Designing a nanobody against an archaeal RelE/StbE toxin

The target is an archaeal type II toxin-antitoxin system mRNA interferase toxin of the RelE/StbE family.

Target sequence: MSYTARLSKSFIKSVKVFPKDVKERIAESVKEILSNPYSGVQLVGGLKGFWKKRIGKYRIVYEIDEDNKLVLFLDVGLRSKIYSRMKR

Starting nanobody, numbered sequentially along the chain: EVQLQESGGGLVQAGGSLRLSCAASGSIGSDYFMGWYRQAPGKQREVVAVILSDGRTNYVDSVKGRFTISRDNAKNTVYLQMNSLKPEDTAVYYCNVILFGGGLTQEWGKGTLVTVSS

Predicted structure:
């Protein structure tokens, strides 16, 4: 069963600054995540409940709302930057 | 770019029906999700119904059997038929589109108020 997406304001803002080819790779990865959100990697510690998927050197971070079949896309960016922005 | 215009909101008695419309202007292609979200006072915006790129539909449990989402591709318009309305359906209803072509974009409508009185 395919999931519905919700793109956060942070996620869209991050996407806008990428070159066209990276934006297209992000769009493809969003569709892949929606077809199987549990194929990503669940984060641990203070980020428990969040998931990530790799796109080359970039990461997409998201949450899964199974009750609504909804994936909330939270952020995308370089591995070294995205975890510090998410850290609590 | 793409702009969304909702219509069809209003005041209705419990048990009544309303049909919401959302027209998309601009080029949206064929690879998109469109849907309806709602936000009641003091609550977060929640998904109501979405049509996926391939025409499949998803609904939140609380509206299944009562609400039907449909799409007219020739008019780039999505409809939400809302039957058996309840006071808890009272909210501002927002149209949303996610475009996958051209590198992923999202647009929201301004919202249309639905009030269901007992």
């Amino acid at each position: 069963m395919s999931y519905t997406a919700r793109l956060s304001k942070s996620f869209i803002k991050s996407v806008k600054v990428f070159p066209k080819d990276v934006k297209e790779r992000i769009a493809e990865s969003v569709k892949e995540i929606l077809s199987n959100p549990y194929s990503g990697v669940q984060l641990v510690g203070g980020l428990k409940g969040f998931w990530k998927k790799r796109i080359g050197k970039y990461r997409i971070v998201y949450e899964i709302d199974e009750d609504n079949k909804l994936v909330l896309f939270l952020d995308v960016g370089l591995r070294s930057k995205i975890y510090s922005r998410m850290k609590r | 770019e793409v702009q969304l215009q909702e219509s069809g909101g209003g005041l209705v008695q419990a048990g009544g029906s309303l049909r919401l419309s959302c027209a998309a202007s601009g080029s949206i292609g064929s690879d998109y999700f469109m849907g309806w979200y709602r936000q009641a006072p003091g609550k977060q915006r929640e998904v109501v119904a979405v049509i996926l790129s391939d025409g499949r539909t998803n609904y939140v449990d609380s509206v299944k059997g009562r609400f039907t989402i449909s799409r007219d591709n020739a008019k780039n318009t999505v409809y939400l038929q809302m039957n058996s309305l309840k006071p808890e359906d009272t909210a501002v209803y927002y149209c949303n589109v996610i475009l996958f072509g051209g590198g992923l974009t999202q647009e929201w409508g301004k919202g249309t108020l639905v009030t269901v009185s007992s």

Every structure and binding effect here is a computer prediction, not a measurement.

Step 1. When the binder's Asp31→Asn and Ile98→Asn are modeled together, the complex is greatly destabilized. Asp31, in CDR1, forms a salt bridge with target Lys31, while Ile98, in CDR3, rests against target Ala5 and Leu7. The variant cannot be placed reliably. Losing the charge pair or putting an amide on a hydrophobic patch could each be costly, and this step cannot separate them.

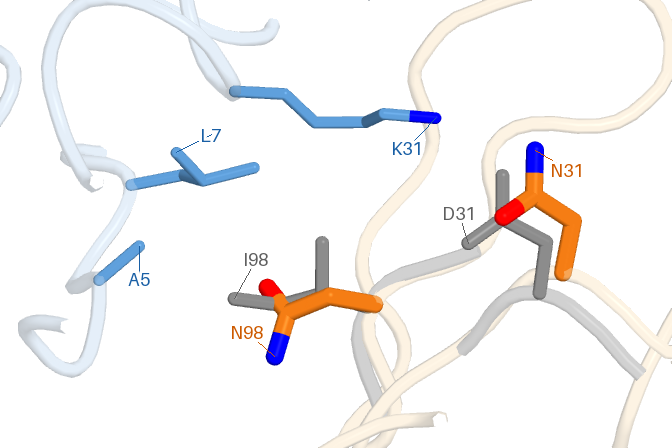
Asp31→Asn and Ile98→Asn, overlaid on the earlier pose near target Ala5, Leu7 and Lys31, with old side chains gray, new ones orange and target residues blue. Here and below, any dashes link polar atoms that lie close in one sampled model; the text goes by what most predictions agree on, which may be fewer bonds.

Step 2. With Ile98→Phe, the binder is predicted to bind much less avidly than the starting design. Phenylalanine keeps the hydrophobic character that suits target Ala5 and Leu7, yet no dependable binding arrangement emerges. The ring may be too bulky for the space isoleucine fills against this strand.

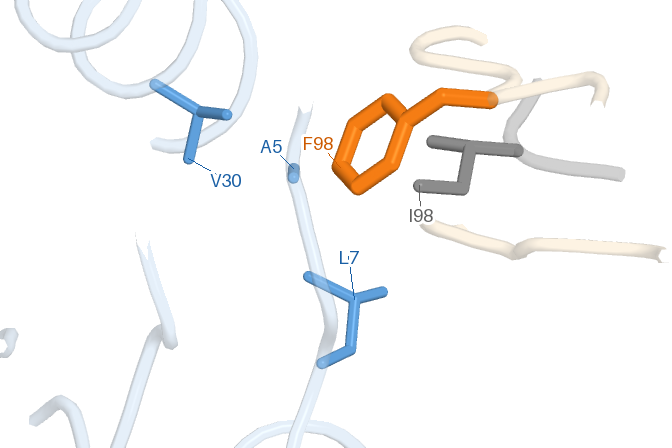
Ile98→Phe beside target Ala5, Leu7 and Val30.

Step 3. Predicted affinity for the Phe100→Gly variant goes down sharply. This CDR3 ring lies against Lys31 on a target helix, and without it the binder's position becomes uncertain. Glycine removes the side chain and makes the backbone more flexible, so both the contact and the loop's shape may suffer.

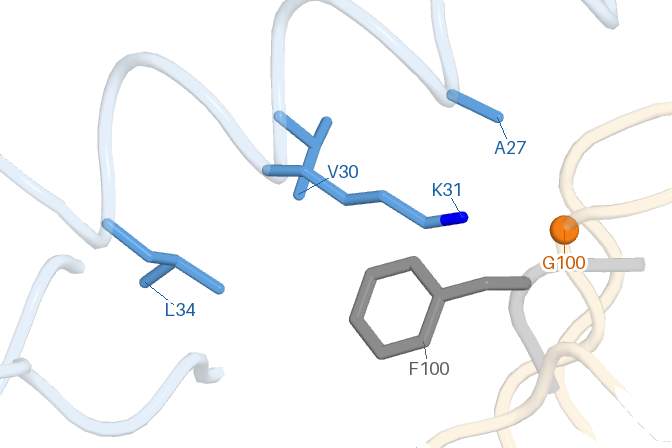
Phe100→Gly near target Ala27, Val30, Lys31 and Leu34.

Step 4. With Phe33→Pro and Leu52→Glu, predicted affinity seems lower than that of the best design so far, still the starting sequence. Phe33, in CDR1, contacts target Leu34, and Leu52, in CDR2, grazes target Ser2 and Tyr3. The variant has no clear placement. Proline could distort the backbone, or glutamate could bring an unwelcome charge, but neither is tested alone.

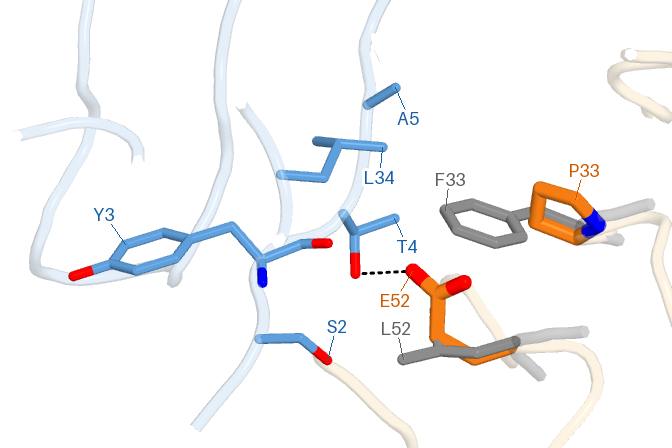
Phe33→Pro and Leu52→Glu with target Ser2, Tyr3, Thr4, Ala5 and Leu34.

Step 5. The computed verdict on Gln106→Arg is greatly reduced binding. Gln106, in CDR3, lies against target Leu7 and hydrogen-bonds to its backbone, whereas the arginine variant finds no convincing fit. A longer, positively charged side chain probably cannot reproduce the neutral amide's geometry, and the nearby target Arg6 may repel it.

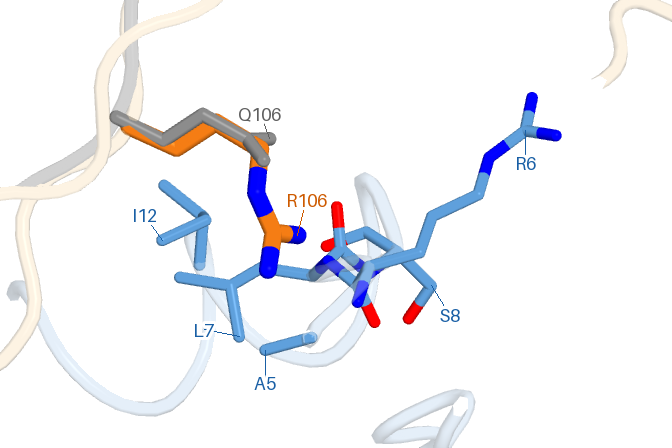
Gln106→Arg, overlaid on the earlier pose near target Arg6, Leu7 and Ile12.

Step 6. When Arg56→Lys is modeled, the complex is greatly stabilized. Arg56, in CDR2, hydrogen-bonds to target Ser2, which the lysine only brushes. Binder Asn58 also loses its hydrogen bond to target Thr4. These losses do not explain the gain, though the slimmer side chain might sit more easily beside the target's N-terminus. Lys56 is carried forward.

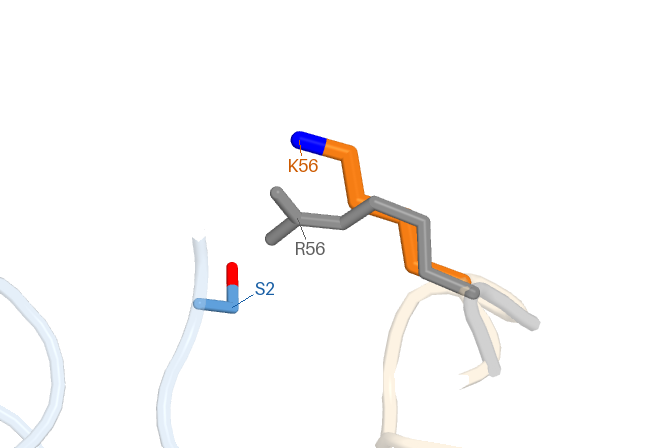
Arg56→Lys next to target Ser2.

Step 7. With Gly103→Ala, the binder is expected to bind far less avidly than the new best design. This CDR3 glycine makes only glancing contact with target Lys23 and Glu24, yet adding a methyl group leaves the complex poorly defined. There may be no room for it, or the loop may need a backbone conformation that favors glycine.

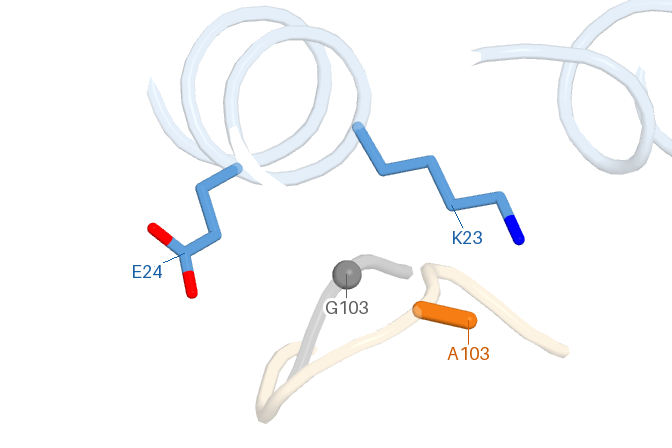
Gly103→Ala near target Lys23 and Glu24.

Step 8. Predicted affinity for the Leu104→Ile variant falls steeply. Leu104, in CDR3, nestles among target Leu7, Phe11 and Ala27, a hydrophobic site where strand and helices meet. The isoleucine variant cannot be positioned with confidence. The two residues are the same size, but isoleucine branches closer to the backbone, so shape is the likely problem.

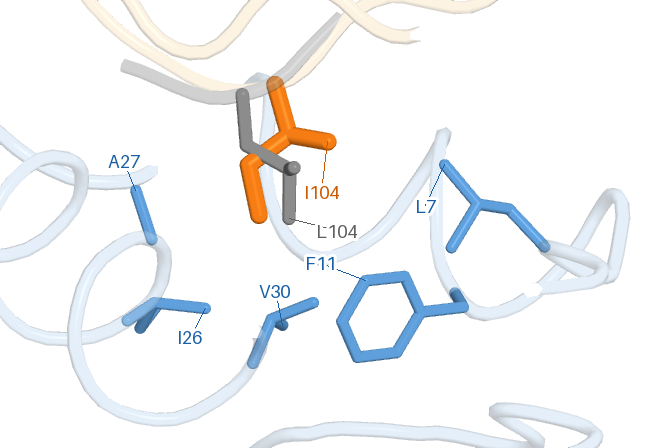
Leu104→Ile among target Leu7, Phe11, Ile26, Ala27 and Val30.

Step 9. The variant with Leu52→Asn and Asn58→His, both in CDR2, appears to have higher predicted affinity than the best design so far. Leu52 lightly touches target Ser2, Tyr3 and Thr4, while Asn52 makes no lasting contact. Position 58 trades a hydrogen bond to the target's Ser2 backbone for one to its Asn68 backbone, and the histidine also leans on target Thr4 and Lys69. That broader contact could help, as could replacing a poorly buried leucine, but the credit cannot be divided. Both substitutions join Lys56.

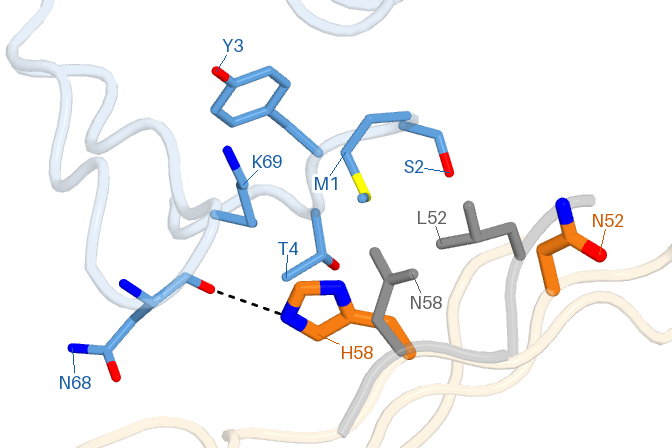
Leu52→Asn and Asn58→His with target Ser2, Tyr3, Thr4, Asn68 and Lys69.

Step 10. Ile98→Phe returns on this updated background, and the computed verdict is much weaker binding. Isoleucine's contacts with target Ala5 and Leu7 again give way to an uncertain arrangement. The CDR2 changes do not rescue the ring, which supports the idea of a local limit on space.

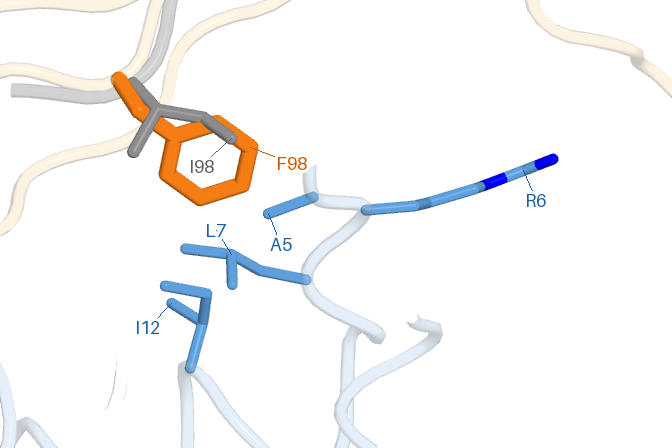
Ile98→Phe, overlaid on the earlier pose beside target Ala5, Arg6, Leu7 and Ile12.

Step 11. When Phe100→Val is modeled, the complex is strongly destabilized. The ring now spans target Val30 and Lys31, but valine reaches only Lys31. Binder Leu104 also gains contact with target Ile26 and loses Leu7. The smaller side chain seems to cover too little of the helix and to let its CDR3 neighbor shift.

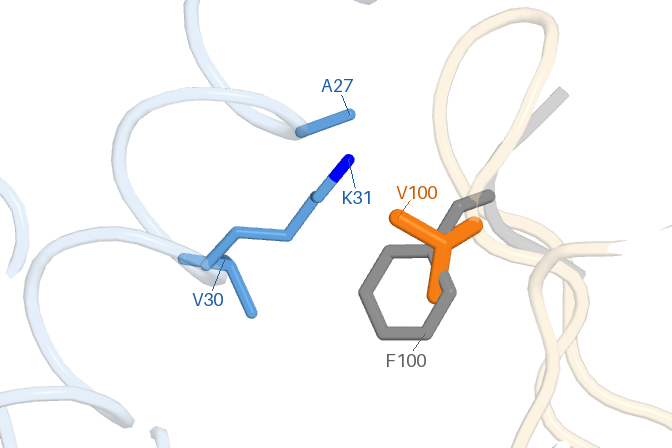
Phe100→Val against target Ala27, Val30 and Lys31.

Step 12. With His58→Lys, the binder is predicted to bind less avidly. Lysine keeps the contact with target Lys69 but gives up both target Thr4 and the hydrogen bond to the Asn68 backbone. A flexible chain probably covers this surface less well than a compact ring, and it puts a positive charge beside another lysine. His58 stays.

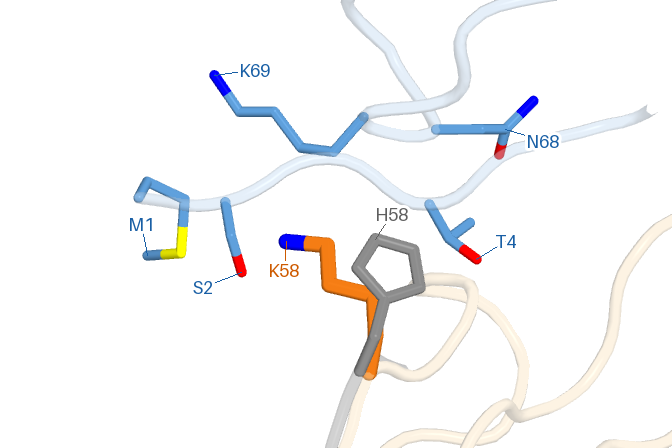
His58→Lys near target Thr4, Asn68 and Lys69.

Step 13. For the variant combining Tyr32→Asn with Leu104→Ile, predicted affinity drops a long way. Tyr32, in CDR1, has no consistent contact with the target, while Leu104 still sits among target Leu7, Phe11 and Ala27. No reliable placement is found. Isoleucine alone was very costly in step 8 and could account for this result, leaving the effect of Asn32 unknown.

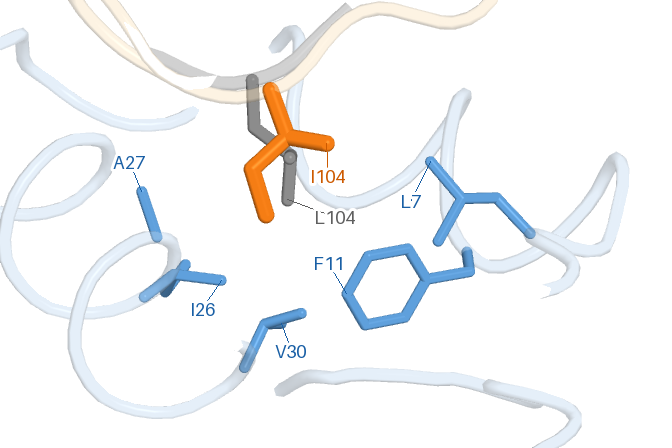
Leu104→Ile with target Leu7, Phe11, Ile26, Ala27 and Val30.

Step 14. The Gln106→Glu variant's modeled affinity seems lower than that of the best design so far. Glutamate still touches target Leu7 but loses the hydrogen bond to its backbone and the contact with target Ile12. Binder Trp108 gains contact with target Arg6, but framework Arg45 loses its backbone hydrogen bond to that residue, and binder Phe33 leaves target Thr4. Glutamate matches glutamine's shape but lacks its hydrogen-bond donor. Since arginine also fares poorly, the site probably wants a neutral amide of this length.

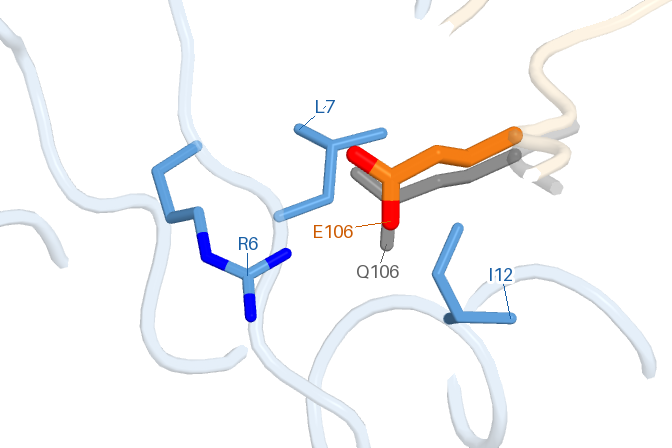
Gln106→Glu beside target Arg6, Leu7 and Ile12.

Step 15. The computed verdict on Phe33→Asn is improved binding. Phenylalanine presses against target Thr4 and Leu34, whereas asparagine only skims those residues, Met1 and Ala5. The gains appear in the binder's CDR2: Asn52 now hydrogen-bonds to target Thr4 and the Tyr3 backbone, and Asp54 to the target's Met1 backbone. Binder His58 lets go of target Asn68 and Lys69.

Removing the ring plausibly lets the target's N-terminus settle against CDR2. Proline also removed it in step 4, but that variant had a constrained backbone and glutamate in place of the asparagine now at position 52. Asn33 is carried forward.

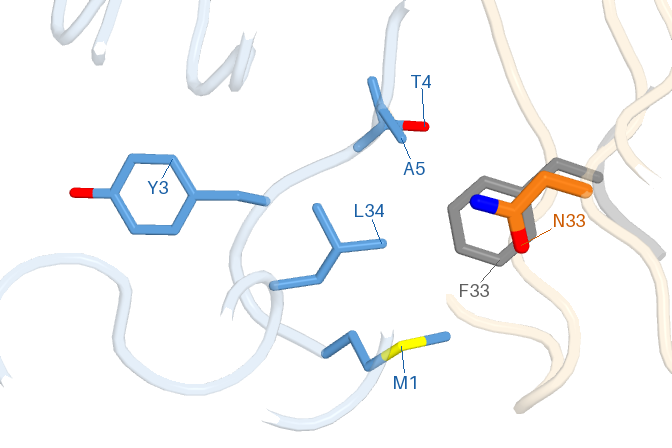
Phe33→Asn with target Met1, Tyr3, Thr4, Ala5 and Leu34.

Step 16. When Lys56→Tyr and Phe100→Ser are modeled together, the complex is severely destabilized. In the best design so far, Lys56 just reaches target Met1, and Phe100 covers target Ala27, Val30 and Lys31. The variant's position is unresolved. Given the glycine and valine results, a small polar serine is the likelier culprit, though the tyrosine may contribute.

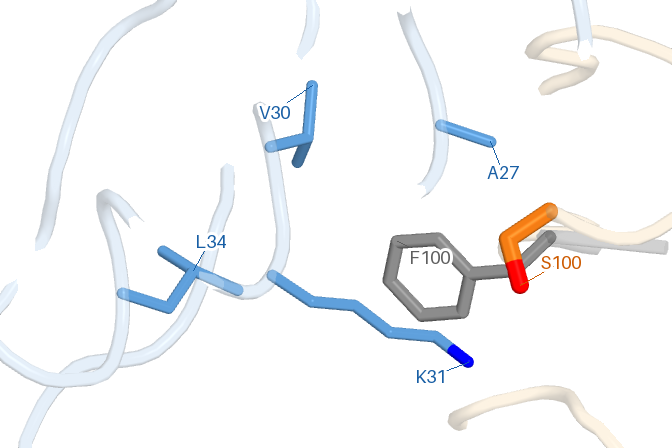
Phe100→Ser, overlaid on the earlier pose near target Ala27, Val30, Lys31 and Leu34.

Step 17. With Phe100→Ile, the binder is expected to bind much less avidly. Isoleucine retains target Ala27 and Lys31 but misses Val30. Binder Leu104 picks up target Ile26 and Val30, and His58 regains target Lys69. Meanwhile, binder Asn52 loses target Met1, and Arg45 loses its backbone hydrogen bond to target Arg6, along with the closeness of their like charges. Even a sizable aliphatic residue seems unable to replace the broad, flat ring without unsettling the interface.

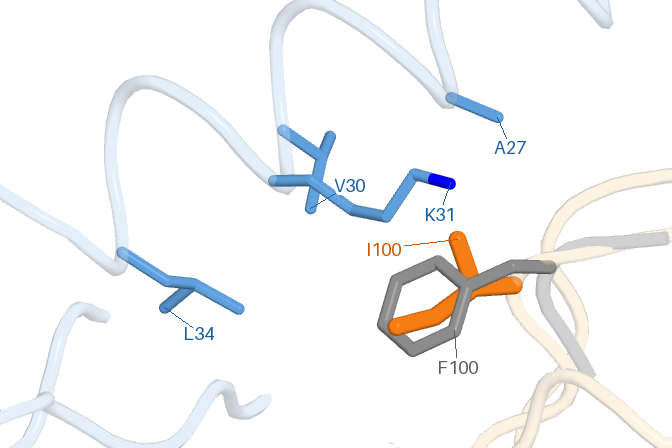
Phe100→Ile against target Ala27, Val30, Lys31 and Leu34.

Step 18. Predicted affinity for the Leu104→Tyr variant goes down substantially. Leucine here contacts target Leu7, Phe11, Val15 and Ala27. Tyrosine loses Leu7, keeps the rest, reaches target Lys23 and hydrogen-bonds to the Lys23 and Ala27 backbones. As in step 17, binder His58 regains target Lys69, while Arg45 parts from target Arg6 and Asn52 from target Met1. The larger residue may pull the binder out of register with the target strand, at a cost its new hydrogen bonds do not repay.

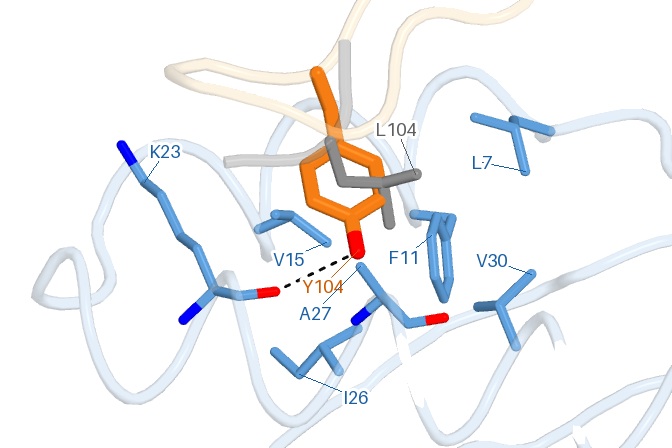
Leu104→Tyr among target Leu7, Phe11, Val15, Lys23 and Ala27.

The best design overall comes from step 15 and carries Phe33→Asn, Leu52→Asn, Arg56→Lys and Asn58→His. It is predicted to bind far better than the starting nanobody, with a confidently modeled interface.

Final sequence: EVQLQESGGGLVQAGGSLRLSCAASGSIGSDYNMGWYRQAPGKQREVVAVINSDGKTHYVDSVKGRFTISRDNAKNTVYLQMNSLKPEDTAVYYCNVILFGGGLTQEWGKGTLVTVSS

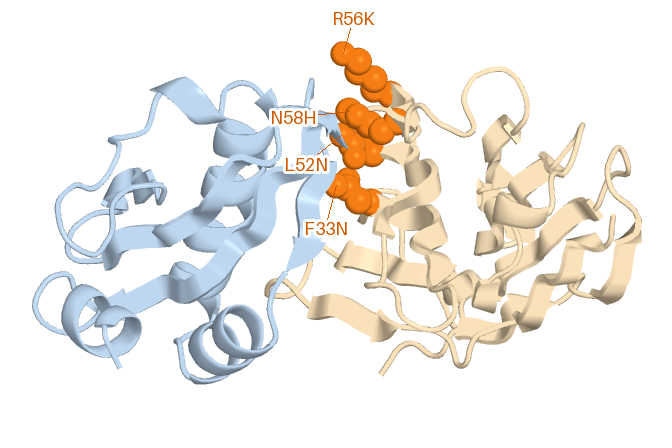
The whole final complex, with the target pale blue, the binder pale orange and side chains that differ from the start shown as orange spheres.

So what does this target want? The predictions favor a precisely shaped, largely hydrophobic CDR3. That means Ile98 against target Ala5 and Leu7, the Phe100 ring across target Ala27, Val30 and Lys31, and Leu104 among target Leu7, Phe11, Val15 and Ala27. They also favor glycine at 103 and the neutral Gln106, hydrogen-bonded to the target's Leu7 backbone. Outside this loop, binder Tyr37 and Arg45 hydrogen-bond to the target strand, Val47 and Val50 touch target Asn68 and Thr4 respectively, and Asp31 pairs with target Lys31, though none of these is tested alone.

Around the target's N-terminus, the predictions favor compact polar residues: Asn33 apparently making room, Asn52 and Asp54 supplying hydrogen bonds, and His58, which ends up along target Ser2 to Thr4, bonded to the Met1 backbone. Lysine is preferred over arginine at 56, for reasons the contacts leave unclear. The predictions argue against lysine at 58, a bulky ring at 98, smaller or aliphatic residues at 100, even a methyl group at 103, isoleucine or tyrosine at 104, and either charge at 106.